User: The target is the Staphylococcus transcriptional regulator CtsR.

Target sequence: MHNMSDIIEQYIKQLFEETKDDVVEIQRANIAQRFDCVPSQLNYVIKTRFTNEHGYEIESKRGGGGYIRITKIETKDHASYIKRLMDLIGPSISQQQAYYIIDGLLDNQLITEREAKLIAAIVDRETLTMDVASRDIIRANILKRLLPVINYY

Starting binder: SDEEILEELFRQAERLVEENKKLSPEQKESLRRRIAEARGQKTLERQAHYLKAALMEIAKKGGLENSPEYKEVYQKAREVFIRELKASIHSPQ

Modelled complex:
């Protein structure tokens, strides 16, 4: 079992190297057949060797013939991206431009969908009930306070 | 409507996959599943979000990052997402 787990782990890592892809999809049946192993051995390897702490993201479909999708989490230069966003925002920002910032943060996986909705609600013109010029300045200040926190976490 | 726009964008994403000569049959199957997963999302906002993610993967694996066709489809999906995100903030639940 311990040798089998290492062999399965090595095989999966080799798939990433051979395909040069950040995403590998594995059919459970194919692993069971290749290594003559039970489903619990594969599940154990996935749960212990391919975690978020090890730099992976796992998605699986239910069912015995389903697949497991393993995504390598790429290291990105988030600090440079955040710095560019800080410069883009400037001393004031419109609501529309703020939504483009939120979209970019979400697309770069710097915030979750929930966080995107929360930030959108906070910076919305109906939340900031003051004159337009003051609203745009405060909106910019809010985003500039959030961006360094997002980069830190 | 954004529903009609998204349906056209889903068809365009499918064409980008099917007509691509660099994608393997296994990659095309995987990307078809990504598009289907996006089409199955509960809200237009989520459909647009997941479609953008699928489009980025299609472009990366299919070598389309500089394609005007990809960029146009992606930008339209982005516009739908922004409109639907804004609407979701103002809609009562």
């Amino acid at each position: 079992m311990h040798n089998m787990s290492d062999i399965i782990e090595q095989y999966i890592k080799q798939l990433f190297e051979e395909t040069k892809d950040d995403v590998v999809e594995i059919q459970r049946a194919n692993i069971a057949q290749r290594f003559d192993c039970v489903p619990s051995q594969l599940n154990y390897v996935i749960k212990t060797r391919f975690t978020n702490e090890h730099g992976y993201e796992i998605e699986s479909k239910r069912g015995g013939g389903g697949y497991i999708r393993i995504t390598k989490i790429e290291t990105k230069d988030h600090a440079s991206y955040i710095k560019r966003l800080m410069d883009l925002i400037g001393p004031s920002i419109s609501q529309q431009q703020a939504y483009y910032i939120i979209d970019g943060l979400l697309d770069n996986q710097l915030i979750t969908e929930r966080e995107a909705k929360l930030i959108a609600a906070i910076v919305d013109r109906e939340t900031l009930t003051m004159d337009v010029a003051s609203r745009d300045i405060i909106r910019a200040n809010i985003l500039k306070r959030l961006l360094p926190v997002i980069n830190y976490y | 409507s954004d529903e009609e726009i998204l349906e056209e964008l889903f068809r365009q994403a499918e064409r980008l996959v099917e007509e691509n000569k660099k994608l393997s049959p296994e990659q095309k199957e995987s990307l078809r599943r990504r598009i289907a997963e996006a089409r199955g999302q509960k809200t237009l906002e989520r459909q647009a979000h997941y479609l953008k993610a699928a489009l980025m993967e299609i472009a990366k694996k299919g070598g389309l990052e500089n394609s005007p066709e990809y960029k146009e489809v992606y930008q339209k999906a982005r516009e739908v997402f922004i409109r639907e995100l804004k609407a979701s903030i103002h809609s009562p639940q």

Reply: Every structure and outcome here is computed, and none rests on binding measurements.

User: The first variant combines A53R and I89V. Binder A53 has no steady contact, while I89 rests against target K117, A120 and A121. Is this favourable for binding?

Reply: Yes, it is predicted to be favourable and becomes the running best. R53 forms salt bridges with target E57 and E59, and V89 sits against A120, A121 and D124. Pairing with that acidic strand plausibly helps, though either mutation could contribute.

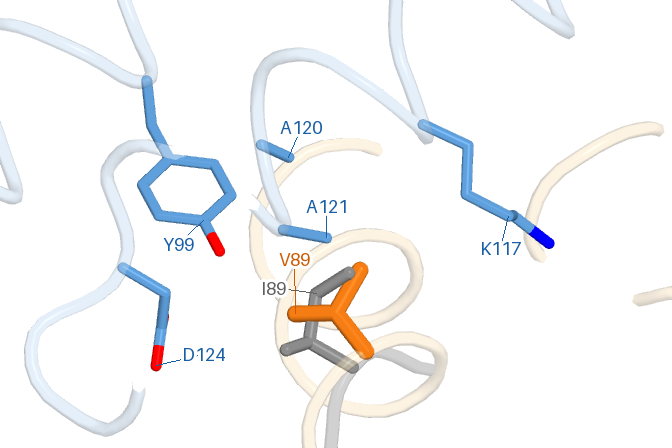
I89V near target A120, A121 and D124, with the old side chain gray, the new one orange and target residues blue. Only one of the repeated predictions is pictured each time, with dashes for its possible hydrogen bonds; some don't hold up in repeat predictions, and the text doesn't count them.

User: Binder E57 grazes target V23, and L85 lies against target Y99, K117 and A120. Is E57L with L85K an improvement or a regression?

Reply: A large predicted regression. No reliable pose emerges. Putting a charge into leucine's largely nonpolar seat is the likelier cause.

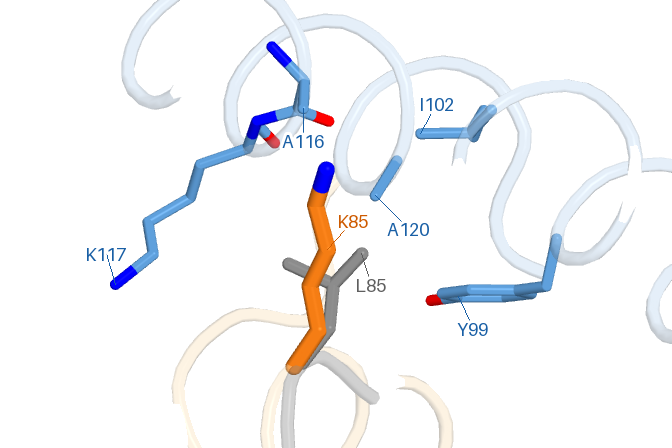
L85K, laid onto the earlier pose, near target Y99, K117 and A120.

User: Binder E37 pairs with target R69, hydrogen-bonds to Y67 and lies near E59 and K61. R53 bridges target E57 and E59. Does E37K with R53A help or hurt?

Reply: It hurts, in the prediction. Neither new residue holds a contact, and binder R33 loses target E25. Removing charge pairs from both helices probably loosens their hold on the target's strands.

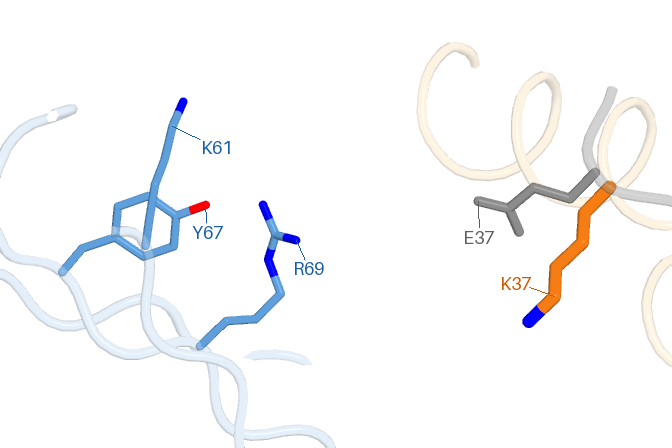
E37K near target K61, Y67 and R69.

User: Binder R33 pairs with target E25 and leans on Y67, while R78 touches target Y100 and pairs with D103. Is R33P with R78M favourable?

Reply: No, it is predicted to be unfavourable. P33 loses its partners, M78 touches D103 without a salt bridge, and binder E37 releases target Y67 and R69. Proline may distort the second helix.

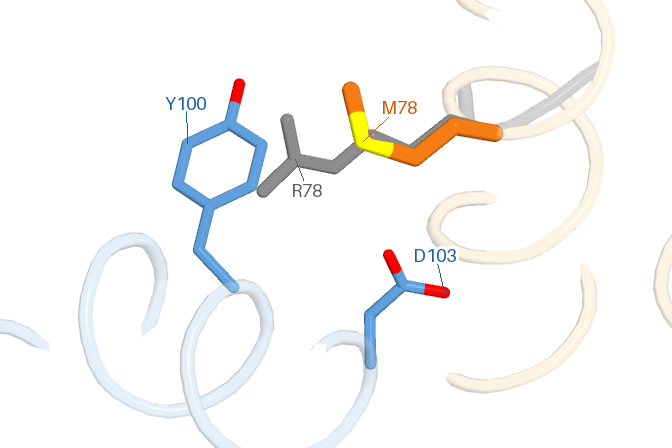
R78M near target Y100 and D103.

User: How does E37W with R46T compare with the running best? Binder E37 pairs with target R69, and R46 with target E113.

Reply: It is a computed regression. W37 lies against target E59, and T46 has no steady partner. Binder S30 and E57 pick up target R69, but apparently cannot offset the lost salt bridges.

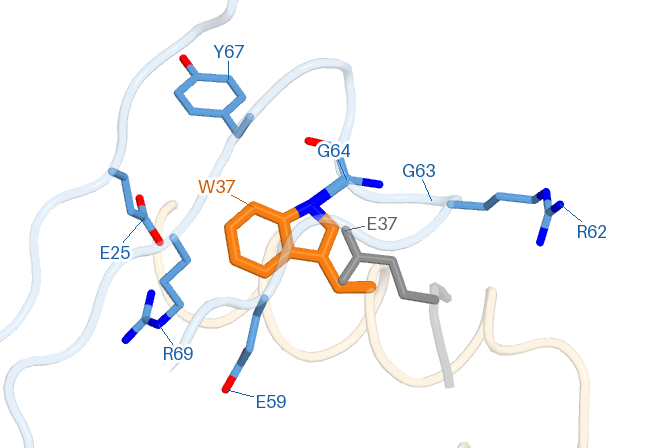
E37W near target E59, Y67 and R69.

User: Binder Y50 hydrogen-bonds to target E113, and F81 rests on target D103 and L106. Does Y50H with F81K help or hurt?

Reply: It is expected to hurt. H50 hardly reaches E113, while K81 gains a salt bridge with D103 but leaves L106. The lost packing may outweigh the new charge pair.

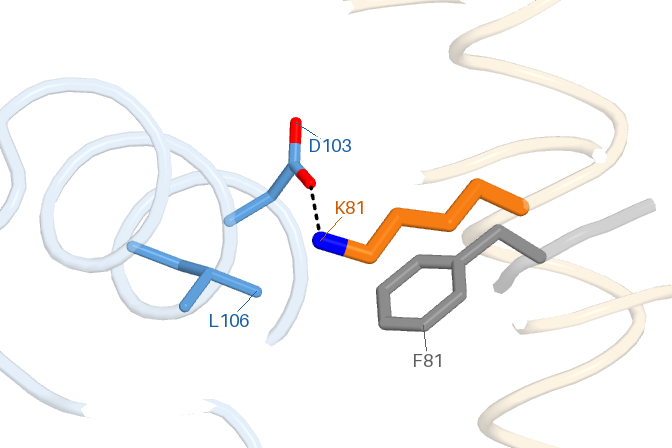
F81K near target D103 and L106.

User: Is R33Y with E37Q favourable? Binder R33 and E37 pair with target E25 and R69 respectively, and both touch Y67.

Reply: No, the prediction is unfavourable. Y33 only brushes target K61, and Q37 holds nothing steadily. Glutamine keeps glutamate's shape, which suggests that charge matters here, although R33Y clouds the comparison.

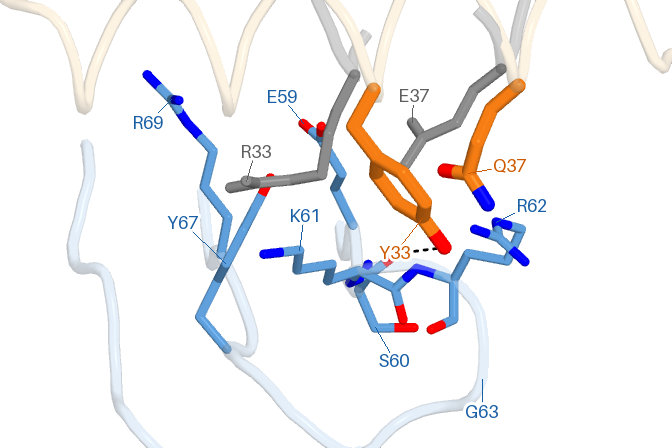
R33Y and E37Q near target K61, Y67 and R69.

User: Binder K60 pairs with target D22, and V89 touches target A120, A121 and D124. Is K60R with V89F an improvement or a regression?

Reply: A large modelled regression. R60 bridges both D21 and D22, and F89 keeps valine's partners, so those contacts don't explain it. Binder I82 loses target D103 and L85 loses Y99, hinting that the bulky ring displaces the fourth helix.

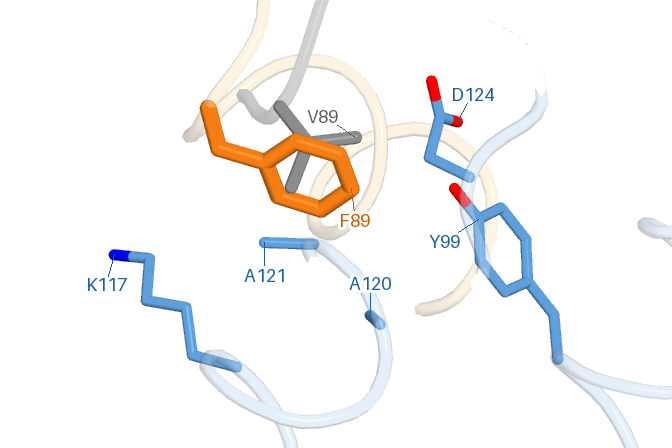
V89F near target A120, A121 and D124.

User: Does E37K with K60I help or hurt? The original binder residues pair with target R69 and D22 respectively.

Reply: It is predicted to hurt. K37 finds no partner, I60 scarcely meets D22, and binder R53 loses target E59. Neither replacement complements the charge opposite it, which probably accounts for the decline.

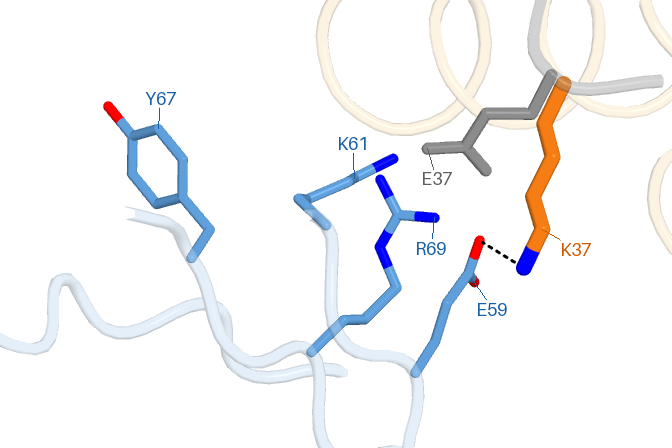
E37K near target E59, Y67 and R69.

User: Binder I82 sits against target Y99, Y100 and D103, and L85 against target Y99, K117 and A120. Is I82H with L85F favourable?

Reply: No, it is computed to be strongly unfavourable, with no dependable pose. Rings may fit poorly where aliphatic side chains meet Y99, though the effects can't be separated.

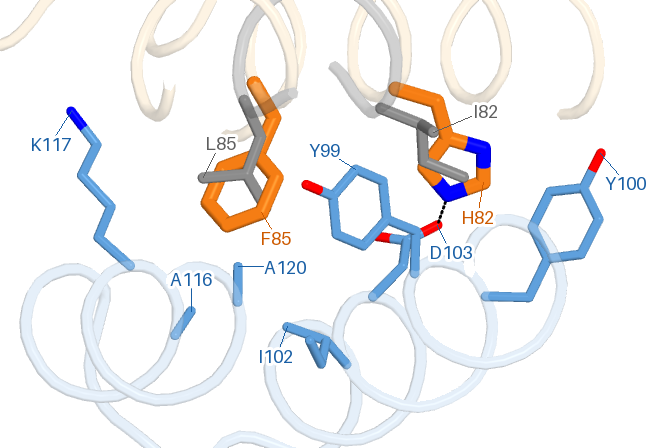
I82H and L85F near target Y99, Y100 and A120.

User: Binder K52 bridges target D103 and D107, beside I82's contacts with Y99, Y100 and D103. Is K52L with I82L an improvement or a regression?

Reply: A large predicted regression, leaving the pose uncertain. I82L is conservative, so suspicion falls on K52L, which removes a positive charge from an acidic patch.

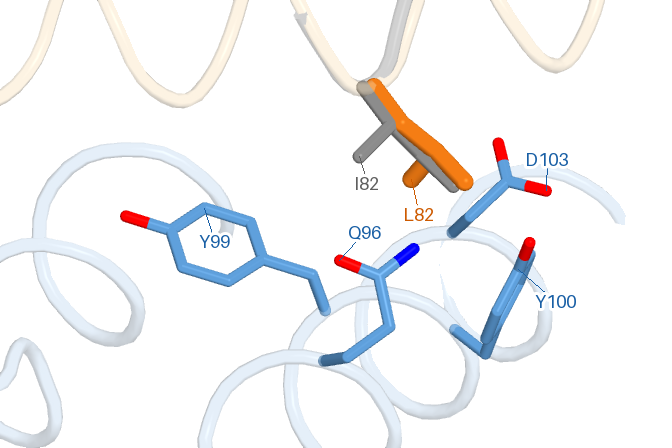
I82L, laid onto the earlier pose, near target Y99, Y100 and D103.

User: Binder Y74 hydrogen-bonds to target D107. H90, in the terminal loop, hydrogen-bonds to target D124 and touches E126. Does Y74M with H90K help or hurt?

Reply: It helps, in the prediction, and becomes the running best. M74 only skims D107, while K90 forms a salt bridge with D124 despite nearby target R125. That pairing may drive the gain, and the tyrosine's hydrogen bond seems dispensable.

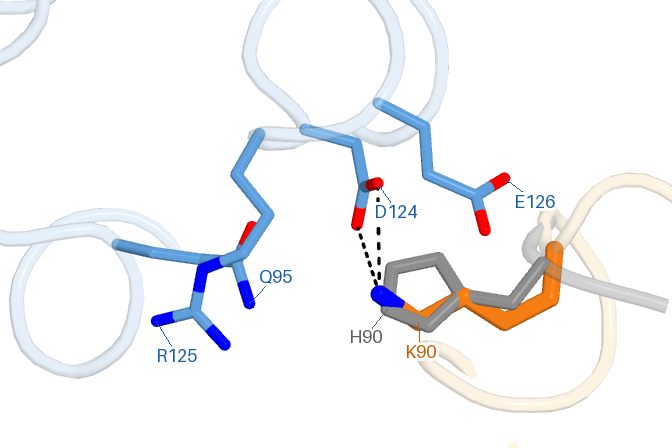
H90K near target D124, R125 and E126.

User: Binder R53 bridges target E57 and E59, and V89 touches target A120, A121 and D124. Is R53F with V89E favourable?

Reply: No, it is predicted to be strongly unfavourable, and no convincing pose forms. Phenylalanine cannot replace the salt bridges, and glutamate would put a negative charge beside D124. Either could be responsible.

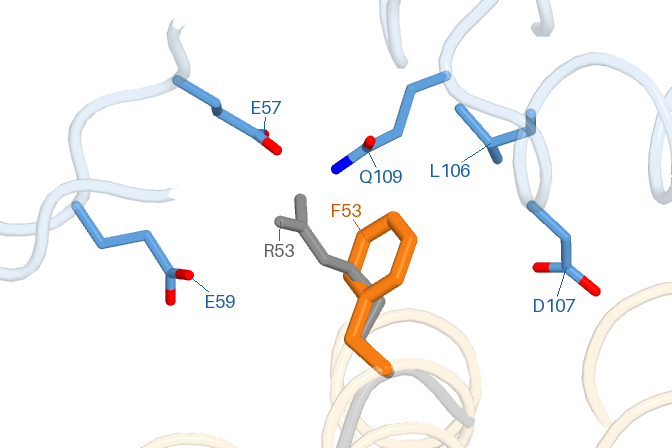
R53F, laid onto the earlier pose, near target E57 and E59.

User: How does I82L with K90S compare with the running best? Binder I82 touches target Y99, Y100 and D103, and K90 pairs with target D124.

Reply: It is a modelled regression. L82 keeps the same partners, while S90 loses D124 and just brushes target E126, making K90S the likelier cause. The surviving pose also points to K52L in the earlier collapse.

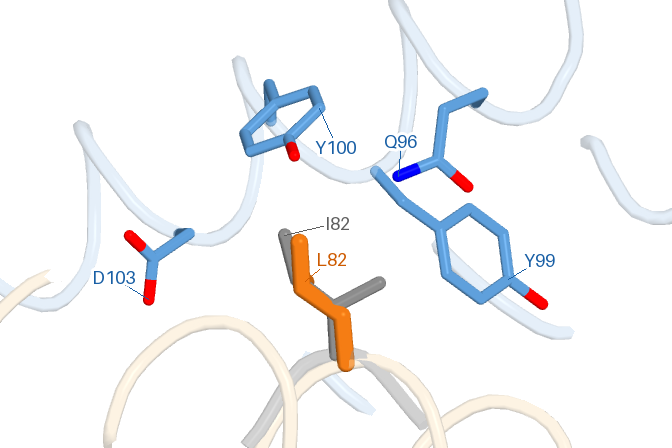
I82L near target Y99, Y100 and D103.

User: Binder R78 pairs with target D103 and touches Y100, while F81 rests on D103 and L106. Does R78A with F81R help or hurt?

Reply: Neither. It is predicted to perform on par, so the running best stays. A78 hardly touches D103, but R81 bridges D103 and D107, hydrogen-bonds to D103's backbone and keeps L106. It seems to take over R78's charge role while retaining packing that lysine lost.

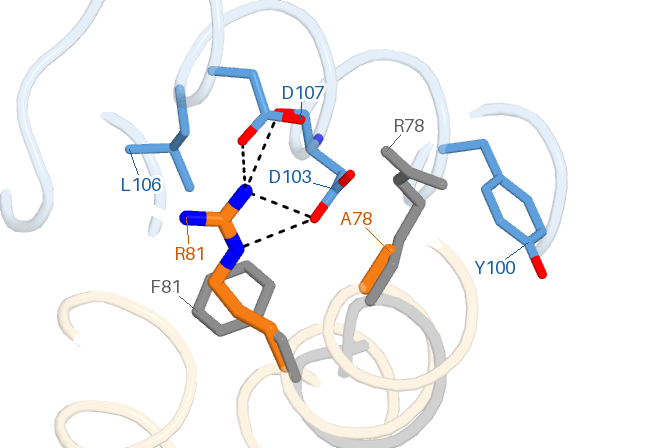
R78A and F81R near target D103, L106 and D107.

User: Binder S30 hydrogen-bonds to target E25, and E37 pairs with target R69. Is S30R with E37L favourable?

Reply: No, it is computed to be strongly unfavourable. Neither new residue makes a steady contact. Binder R34 and R53 also lose target E59, and K90 loses target D124, suggesting that the disturbance spreads across the interface.

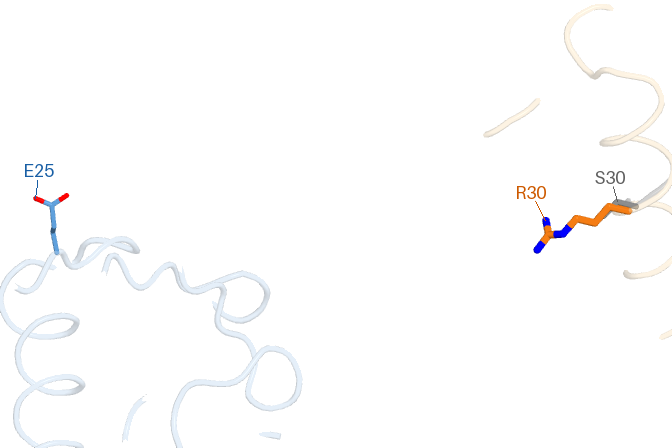
S30R near target E25.

User: Binder M56 rests on target D107, and R78 touches target Y100 and pairs with D103. Is M56Y with R78F an improvement or a regression?

Reply: A large predicted regression, without a trustworthy pose. The rings may crowd this acidic patch, and nothing replaces R78's charge.

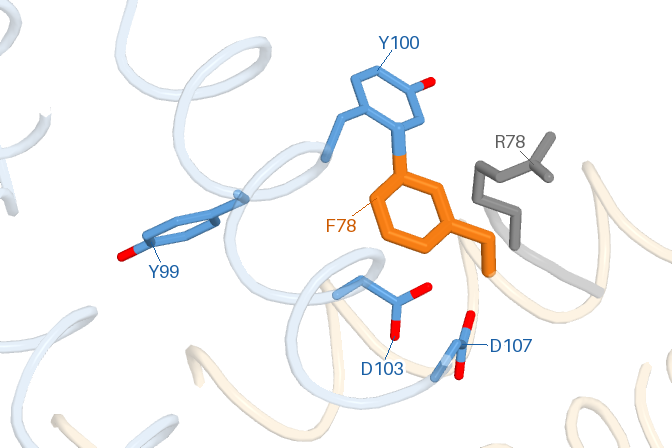
R78F near target Y100, D103 and D107.

User: Which design is best overall?

Reply: The one carrying A53R, Y74M, I89V and H90K. It is predicted to be far better than the start, with a confidently modelled interface.

Final binder: SDEEILEELFRQAERLVEENKKLSPEQKESLRRRIAEARGQKTLERQAHYLKRALMEIAKKGGLENSPEYKEVMQKAREVFIRELKASVKSPQ

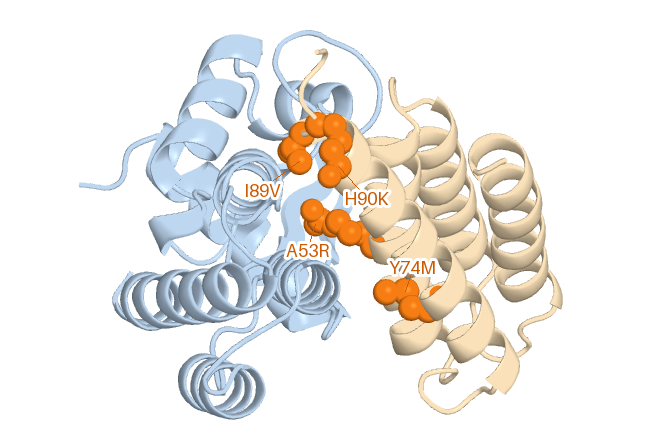
The whole final complex, with the target pale blue, the binder pale orange and side chains that differ from the start as orange spheres.

User: What does this target want from a binder?

Reply: The predictions favour matched charges around a compact nonpolar patch, though paired mutations leave individual contributions uncertain.

On the target's strands, they favour binder R33 facing E25, E37 facing R69, and R53 facing E57 and E59. Target D103 and D107 suit binder K52, plus an arginine at binder position 78 or 81. Binder R46 and Y50 meet target E113, while the lysines K60 and K90 meet the acidic loops at target D22 and D124.

For packing, they favour aliphatic binder residues I82, L85 and V89 along target Y99, Y100, A120 and A121, with binder position 81 reaching target L106.

They disfavour rings or charges at binder positions 85 and 89, proline at 33, replacing E37, and removing a salt bridge without supplying a substitute.